# Designing a minibinder against a folate-pathway pyrophosphokinase

The target is 2-amino-4-hydroxy-6-hydroxymethyldihydropteridine pyrophosphokinase, a folate biosynthesis enzyme from a Saprospiraceae bacterium. The site spans helices and loops near the end of its chain.

Target sequence: MAKDTSSRSHRLILSLGGNLGDVRMTLATCRTLLAEQIGPIDLASRIYQSEPWGVADQPDYLNQILLLLTDKSPSEVLQTTREIENQLGRQRKVRWGPRVIDIDLLFYDDLELETEDLVLPHPRIHERNFILVPLMEIAPDWIHPGFQVSIEELYIRCQDFNDVMVAEEE

Starting 69-residue binder: ESIEELEDRLFEVLNPDQQKKFEKMKKHRRENGEFNEEEPYKRILKYRIEFHKEEAKKEKKEKKEKKKQ

Predicted complex (target, then binder):
């Protein structure tokens, strides 16, 4: 066993969210599929509620942020998350309409990556309260490799004051 | 200084759109109990007050410099 590296893990942060159907059940199913296909979930934020973007009178958006450990590459993670979205019935064809489930890659270790299909860290983390609030819960000290500051500092600086609150248990 | 006093101070340094959203957020926080840990919330409020106060000053200065161009 000269070079067995099977114990290597990368730290992956994903955002899960939606506002169509039984979102809590969809989030739970999504976490199960992610744990099976990408890797163990090390930390999970509470589920948060925020007002949806775009058209008024949509149901409130629920989201949850996860930290996973994975041996998959960024491209393999992207492919797998897209397959999970399709399996769970992603039906959004209008950018700001209701969503069954979206899975966004936020961070992969301290990697900065920009391809035609994937940008890491996610380009809008610093602009979105509904991303920063759950990150403050599970990873306030995480350093954004592009801005070179912590999540806490990004939250302090953030100009988005959209209401984000812990969703009530049901 | 109380949470309410700090929230009022943050409100004063925000722009009108942010003020409207912040008021809604404050209301929901009280109803939801989201910030049960008083001291961490106060600490964040203090840093946000100082940061957004400084950003407002910079925006005024940048608008003046932009008009000179």
């Amino acid at each position: 066993m000269a070079k067995d590296t099977s114990s290597r893990s990368h730290r992956l942060i994903l955002s899960l969210g939606g506002n169509l159907g039984d979102v809590r059940m969809t989030l739970a199913t999504c976490r199960t599929l992610l744990a099976e296909q990408i890797g163990p979930i090390d930390l999970a934020s509470r589920i948060y509620q925020s007002e949806p973007w775009g058209v008024a009178d949509q149901p409130d958006y629920l989201n949850q942020i996860l930290l996973l450990l994975t041996d998959k590459s960024p491209s393999e993670v992207l492919q797998t998350t897209r397959e999970i979205e399709n399996q769970l019935g992603r039906q959004r064809k209008v950018r700001w309409g209701p969503r069954v489930i979206d899975i966004d890659l936020l961070f992969y270790d301290d990697l900065e990556l920009e391809t035609e299909d994937l940008v890491l860290p996610h380009p809008r983390i610093h602009e979105r309260n509904f991303i920063l609030v759950p990150l403050m819960e599970i990873a306030p000290d995480w350093i954004h490799p592009g801005f070179q500051v912590s999540i806490e500092e990004l939250y302090i600086r953030c100009q988005d004051f959209n209401d984000v609150m812990v969703a009530e248990e049901e | 200084e109380s949470i309410e006093e700090l929230e009022d101070r943050l409100f004063e340094v925000l722009n009108p759109d942010q003020q409207k959203k912040f008021e809604k957020m404050k209301k929901h926080r009280r109803e939801n109990g989201e910030f049960n840990e008083e001291e961490p919330y106060k600490r964040i409020l203090k840093y946000r007050i100082e940061f957004h106060k400084e950003e407002a000053k910079k925006e005024k200065k940048e608008k003046k410099e932009k008009k000179k161009q």

Every structure and binding effect here is a model's prediction, not a measurement. Each trial makes swaps in the running best, initially the starting binder. Residues numbered above 100 belong to the target; the rest are the binder's unless stated otherwise.

## Glu34Tyr

What does an aromatic ring do in the loop between the binder's second and third helices? The swap is predicted to be deleterious. Glu34 only grazes Val133 and Val164, and the variant cannot be placed reliably, so contacts offer no explanation.

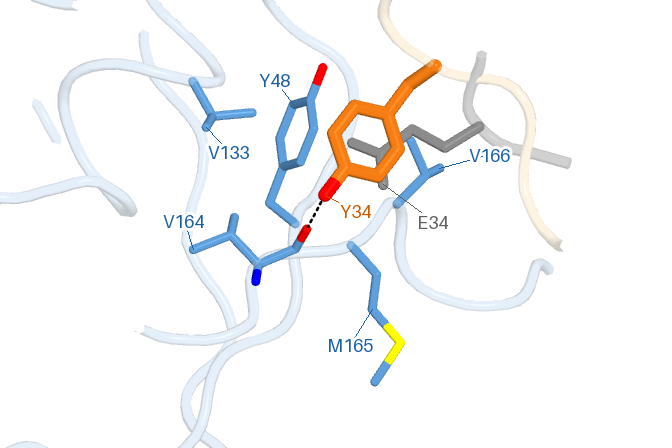
Glu34Tyr near target Val133 and Val164, with the old side chain gray, the new one orange and target residues blue. Here and below, any dashes link polar atoms that lie close in one sampled model; some don't hold up in repeat predictions, and the text doesn't count them.

## Lys21Phe/His52Gln

How do these swaps in the second and third helices fare? They give a predicted loss. Lys21 touches Phe161 and hydrogen-bonds to Asn162, while His52 touches Phe161 and bonds to the Ile156 backbone. Phenylalanine cannot replace lysine's hydrogen bond, but the variant's placement is uncertain and neither swap is isolated.

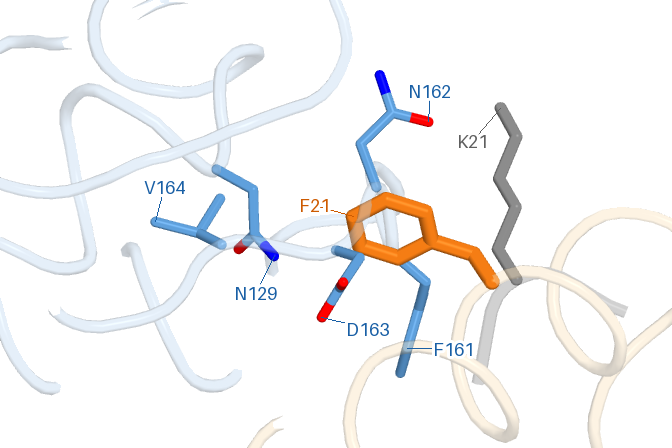
Lys21Phe near target Phe161 and Asn162, with the variant laid onto the earlier pose.

## Tyr47Arg

What follows from a positive charge here in the third helix? A large predicted gain makes this the running best. Tyr47 rests against Ile156; arginine keeps that contact and adds a salt bridge to Glu153. Its long stem and charged tip probably suit a hydrophobic residue bordered by acids.

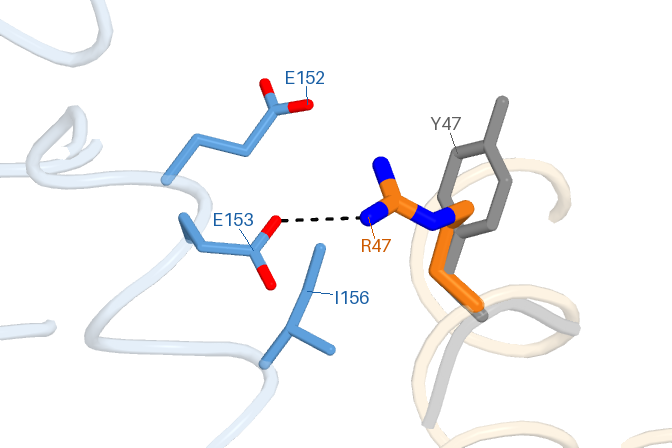
Tyr47Arg beside target Glu152, Glu153 and Ile156.

## Asn32Leu/Pro40Tyr

What about leucine in the loop and tyrosine in the third helix? The pair is predicted to be neutral and is not kept. Position 32 stays marginal with either residue. Unlike proline, Tyr40 meets Met136 and hydrogen-bonds to Glu152, but Arg43 loses its salt bridge to that glutamate, perhaps cancelling the benefit.

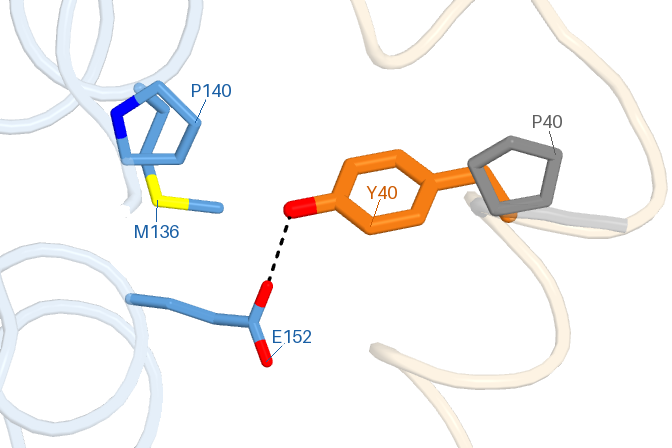
Pro40Tyr beside target Met136, Pro140 and Glu152.

## Arg48Ser

How does a small polar residue compare with this third-helix arginine? It is predicted to be strongly deleterious. Arg48 lies against Tyr155, Ile156 and Phe161 and hydrogen-bonds to Tyr155. Serine, apparently too short, makes no lasting contact. The binder shifts, and Gln18 loses its bond to the Gln159 backbone.

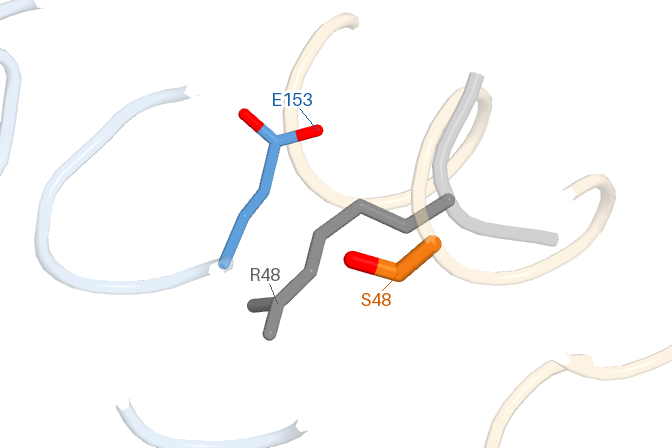
Arg48Ser near target Glu153, with the old binder laid onto the new pose.

## Glu34Pro/Pro40Tyr

What happens when Tyr40 comes with a loop proline? The pair is predicted to be beneficial and becomes the running best. Neither old residue holds a steady contact. Pro34 now nestles against Val133, Met136 and Glu137, while Tyr40 again meets Met136 and bonds to Glu152. Covering this partly hydrophobic patch plausibly helps, though neither swap is tested alone.

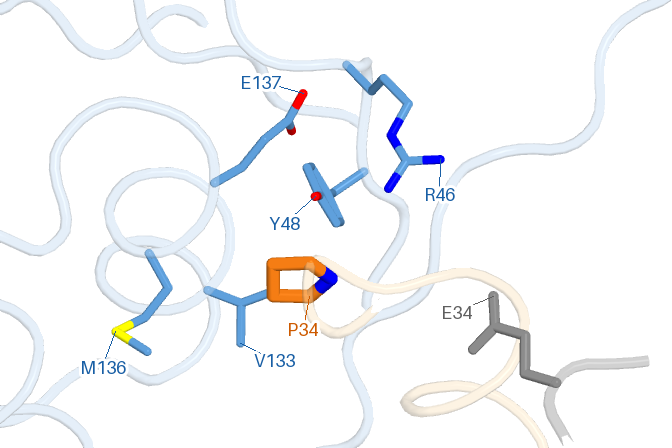
Glu34Pro beside target Val133, Met136 and Glu137, with the old binder laid onto the new pose.

## His28Leu/Phe51Glu

What if the second helix trades histidine for leucine and the third trades phenylalanine for an acid? The result is a large predicted loss. His28 hydrogen-bonds to Asp163 and touches Met165, while Phe51 leans on Arg157. Leucine cannot form that bond and glutamate lacks the ring. Either could matter, but no dependable pose emerges.

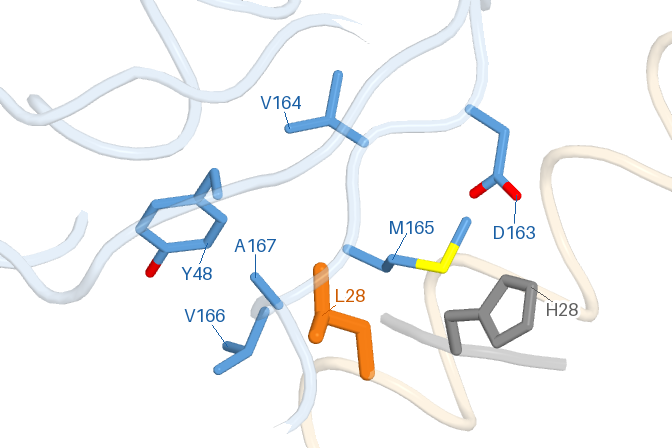
His28Leu near target Asp163 and Met165, with the variant laid onto the earlier pose.

## Leu10Ala/Arg29Lys

How do these swaps in the first two helices compare? They are predicted to be deleterious. Alanine gives up Leu10's faint touch on Phe161, and neither residue at 29 engages the target steadily. Elsewhere, Lys21 gains contact with Asn162 and Met25 leaves Asp163. These small changes do not clearly explain the loss.

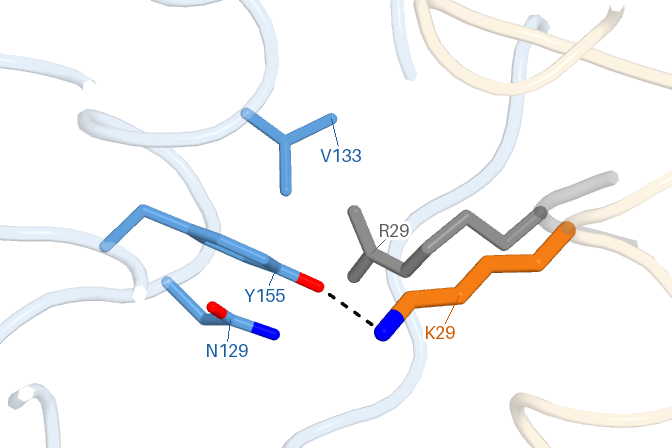
Arg29Lys near target Asn129, Val133 and Tyr155.

## Phe51Tyr

What does a hydroxyl on this third-helix ring do? Its predicted effect is neutral, so Phe51 stays. Both rings lie against Arg157, and although Met25 loses contact with Asp163, the shared aromatic face seems sufficient.

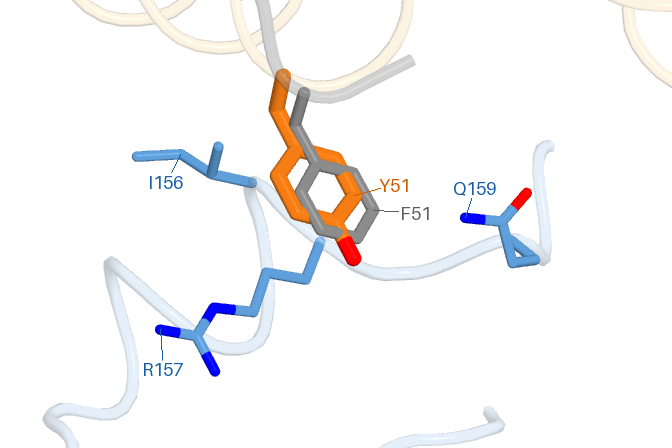
Phe51Tyr beside target Ile156, Arg157 and Gln159.

## His28Tyr/Ile44His

What comes of new rings in the second and third helices? The pair is predicted to be strongly deleterious. His28 bonds to Asp163, and Ile44 sits against Glu152 and Tyr155. Tyrosine may be too bulky or histidine too polar, but the variant has no trustworthy placement. Both His28 replacements come with a second swap, so histidine's own importance remains uncertain.

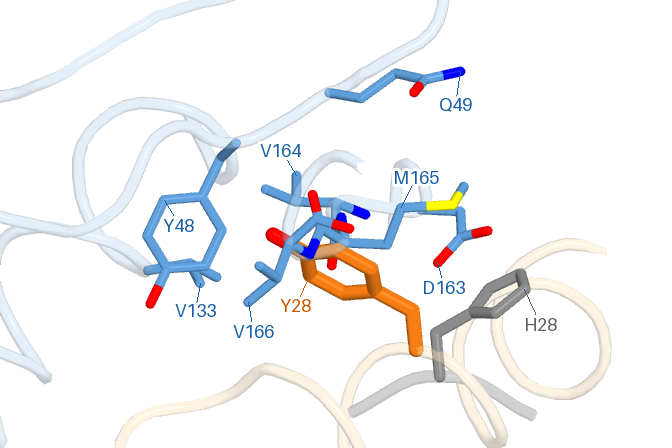
His28Tyr near target Asp163 and Met165, with the variant laid onto the earlier pose.

## Phe22Leu/Lys24Glu/Arg47Tyr/Glu55Leu

How do two swaps in each of these same helices add up? They amount to a predicted loss. Leu22 drops the contact with Phe161. Glu24 forfeits lysine's salt bridge to the target's Glu51, and Tyr47 forfeits arginine's bridges to Glu152 and Glu153. Leu55 settles against Gln159, but Gln18 loses a bond to it. The reversal at 47 probably contributes, given the earlier gain from Tyr47Arg alone.

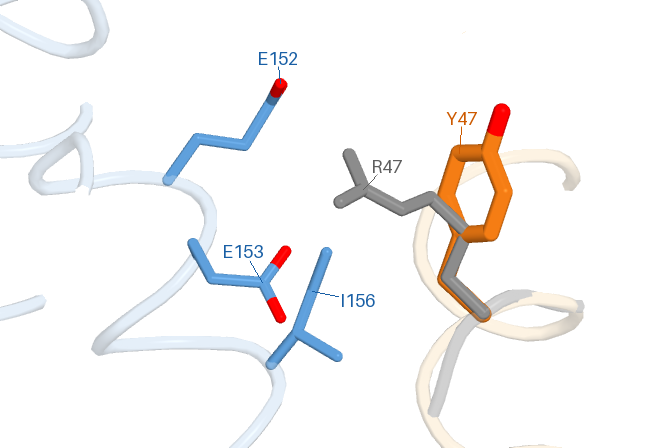
Arg47Tyr beside target Glu152, Glu153 and Ile156.

## Asn32Leu/Gly33Pro/Pro34Val/His52Phe

What does a rewritten loop do alongside a third-helix phenylalanine? Together they bring a predicted gain and become the running best.

Position 32 moves from Val166 to Val133 and the target's Tyr48. Pro33 gives up glycine's backbone bond to the target's Arg46 but meets Glu137 and Val166, while Val34 retains only Met136. Phe52 loses histidine's bond to Ile156 and lies against Gln159 and Phe161. Arg48 exchanges its earlier Tyr155 bond for bonds to the backbones of Tyr155, Ile156 and Cys158. Nonpolar coverage and these bonds may both help, but no single swap can take the credit.

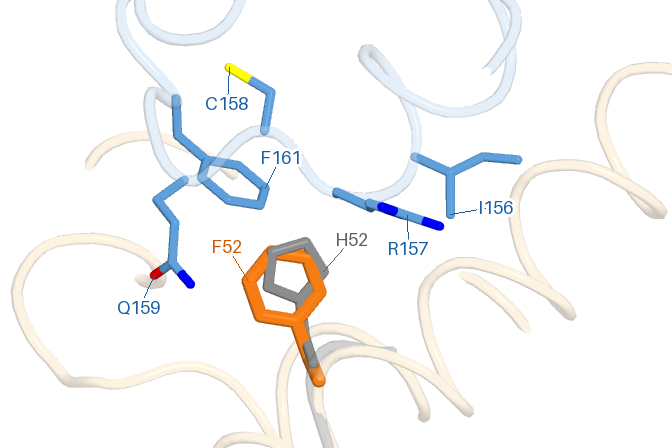
His52Phe beside target Ile156, Gln159 and Phe161.

## Arg48Val

How does a branched hydrophobic residue fare at this third-helix position? It produces a large predicted loss. Valine touches Glu153, Ile156 and Arg157, but its side chain cannot make arginine's backbone bonds. The binder shifts, taking Leu14 and Phe22 off Phe161, despite new contacts from Asp17 and Lys21. As with serine, the lack of arginine's reach and hydrogen-bond donors seems responsible.

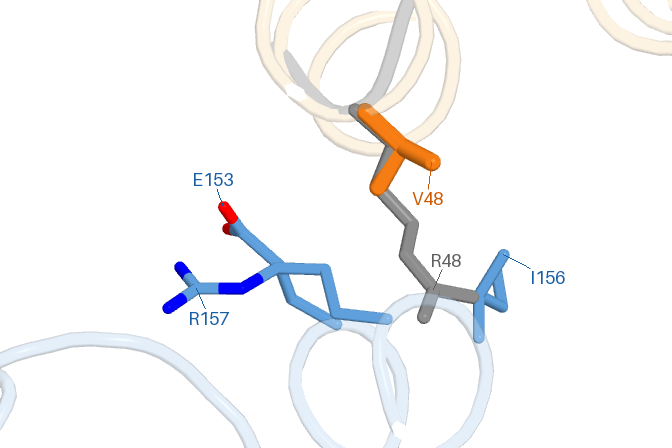
Arg48Val beside target Glu153, Ile156 and Arg157, with the old binder laid onto the new pose.

## Leu14Phe/Pro33Asn

What results from one swap in each of two loops? The pair is predicted to be strongly deleterious. Phe14 touches Phe161 as leucine does, but Asn33 loses proline's contacts with Glu137 and Val166. Phe22 also leaves Phe161, and Gln18 and Arg48 each lose a bond to the target's backbone. Crowding at 14 or a looser loop at 33 could be the cause.

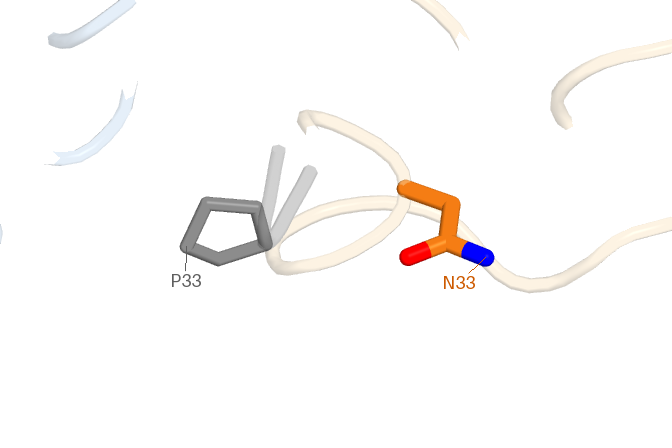
Pro33Asn, with the old binder laid onto the new pose and no target residue close enough to draw.

## Lys21Glu

What does reversing this second-helix charge do? It is predicted to be neutral, and Lys21 stays. Glutamate keeps the contacts with Phe161 and Asn162 and bonds to the Asp163 backbone instead of Asn162. Met25, Leu32 and Pro33 each shed a contact, while Arg48 gains a bond. A long polar side chain may matter more here than its charge.

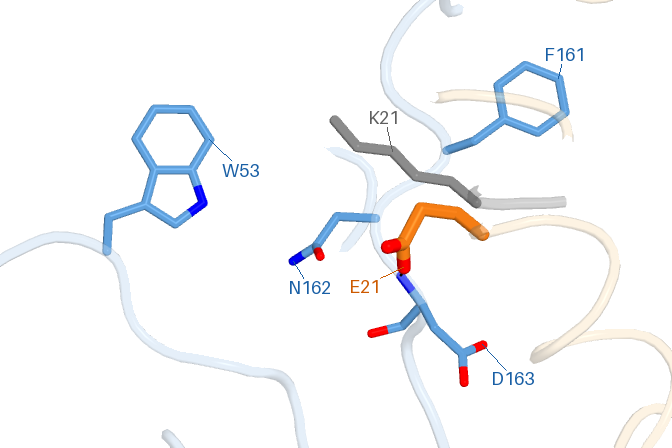
Lys21Glu beside target Phe161, Asn162 and Asp163.

## Met25Leu

How does leucine compare with this second-helix methionine? The predicted effect is neutral, so Met25 remains. Leucine keeps the Phe161 contact and adds Asn162 and Asp163, while Pro33 slips off Val166. Either hydrophobic side chain appears adequate.

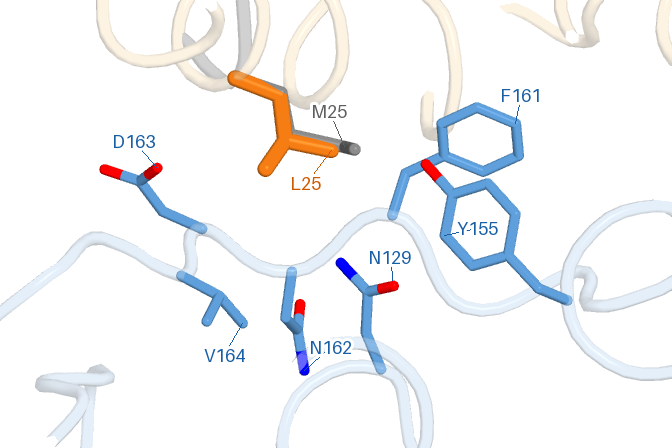
Met25Leu beside target Phe161, Asn162 and Asp163.

## What this target wants from a binder

The overall best carries Asn32Leu/Gly33Pro/Glu34Val/Pro40Tyr/Tyr47Arg/His52Phe, a large predicted gain over the start, with a confidently modelled interface.

Final binder: ESIEELEDRLFEVLNPDQQKKFEKMKKHRRELPVFNEEEYYKRILKRRIEFFKEEAKKEKKEKKEKKKQ

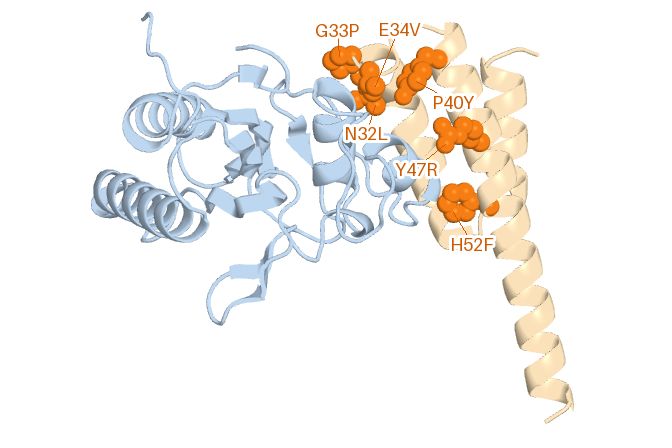
The final complex, with the target pale blue, the binder pale orange and side chains that differ from the start as orange spheres.

The predictions most clearly favor two arginines: Arg48 bonding to the backbone of Tyr155, Ile156 and Cys158, and Arg47 pairing with Glu152 and Glu153. They also favor a largely hydrophobic cradle for Phe161, formed by Leu14, Phe22, Met25 and Phe52, with Gln18 bonding to Gln159.

Grouped swaps give less direct support to nonpolar residues at 32 to 34 covering Val133, Met136 and Val166, to Tyr40 beside Met136 and Glu152, and to retaining His28 and Ile44. Position 21 tolerates either charge, 25 takes methionine or leucine, and 51 takes phenylalanine or tyrosine.

The predictions argue against short side chains at 48, tyrosine in place of Arg47, and tyrosine at 34, and they suggest caution with swaps that strip contacts from Phe161 or the hydrogen bond from Asp163.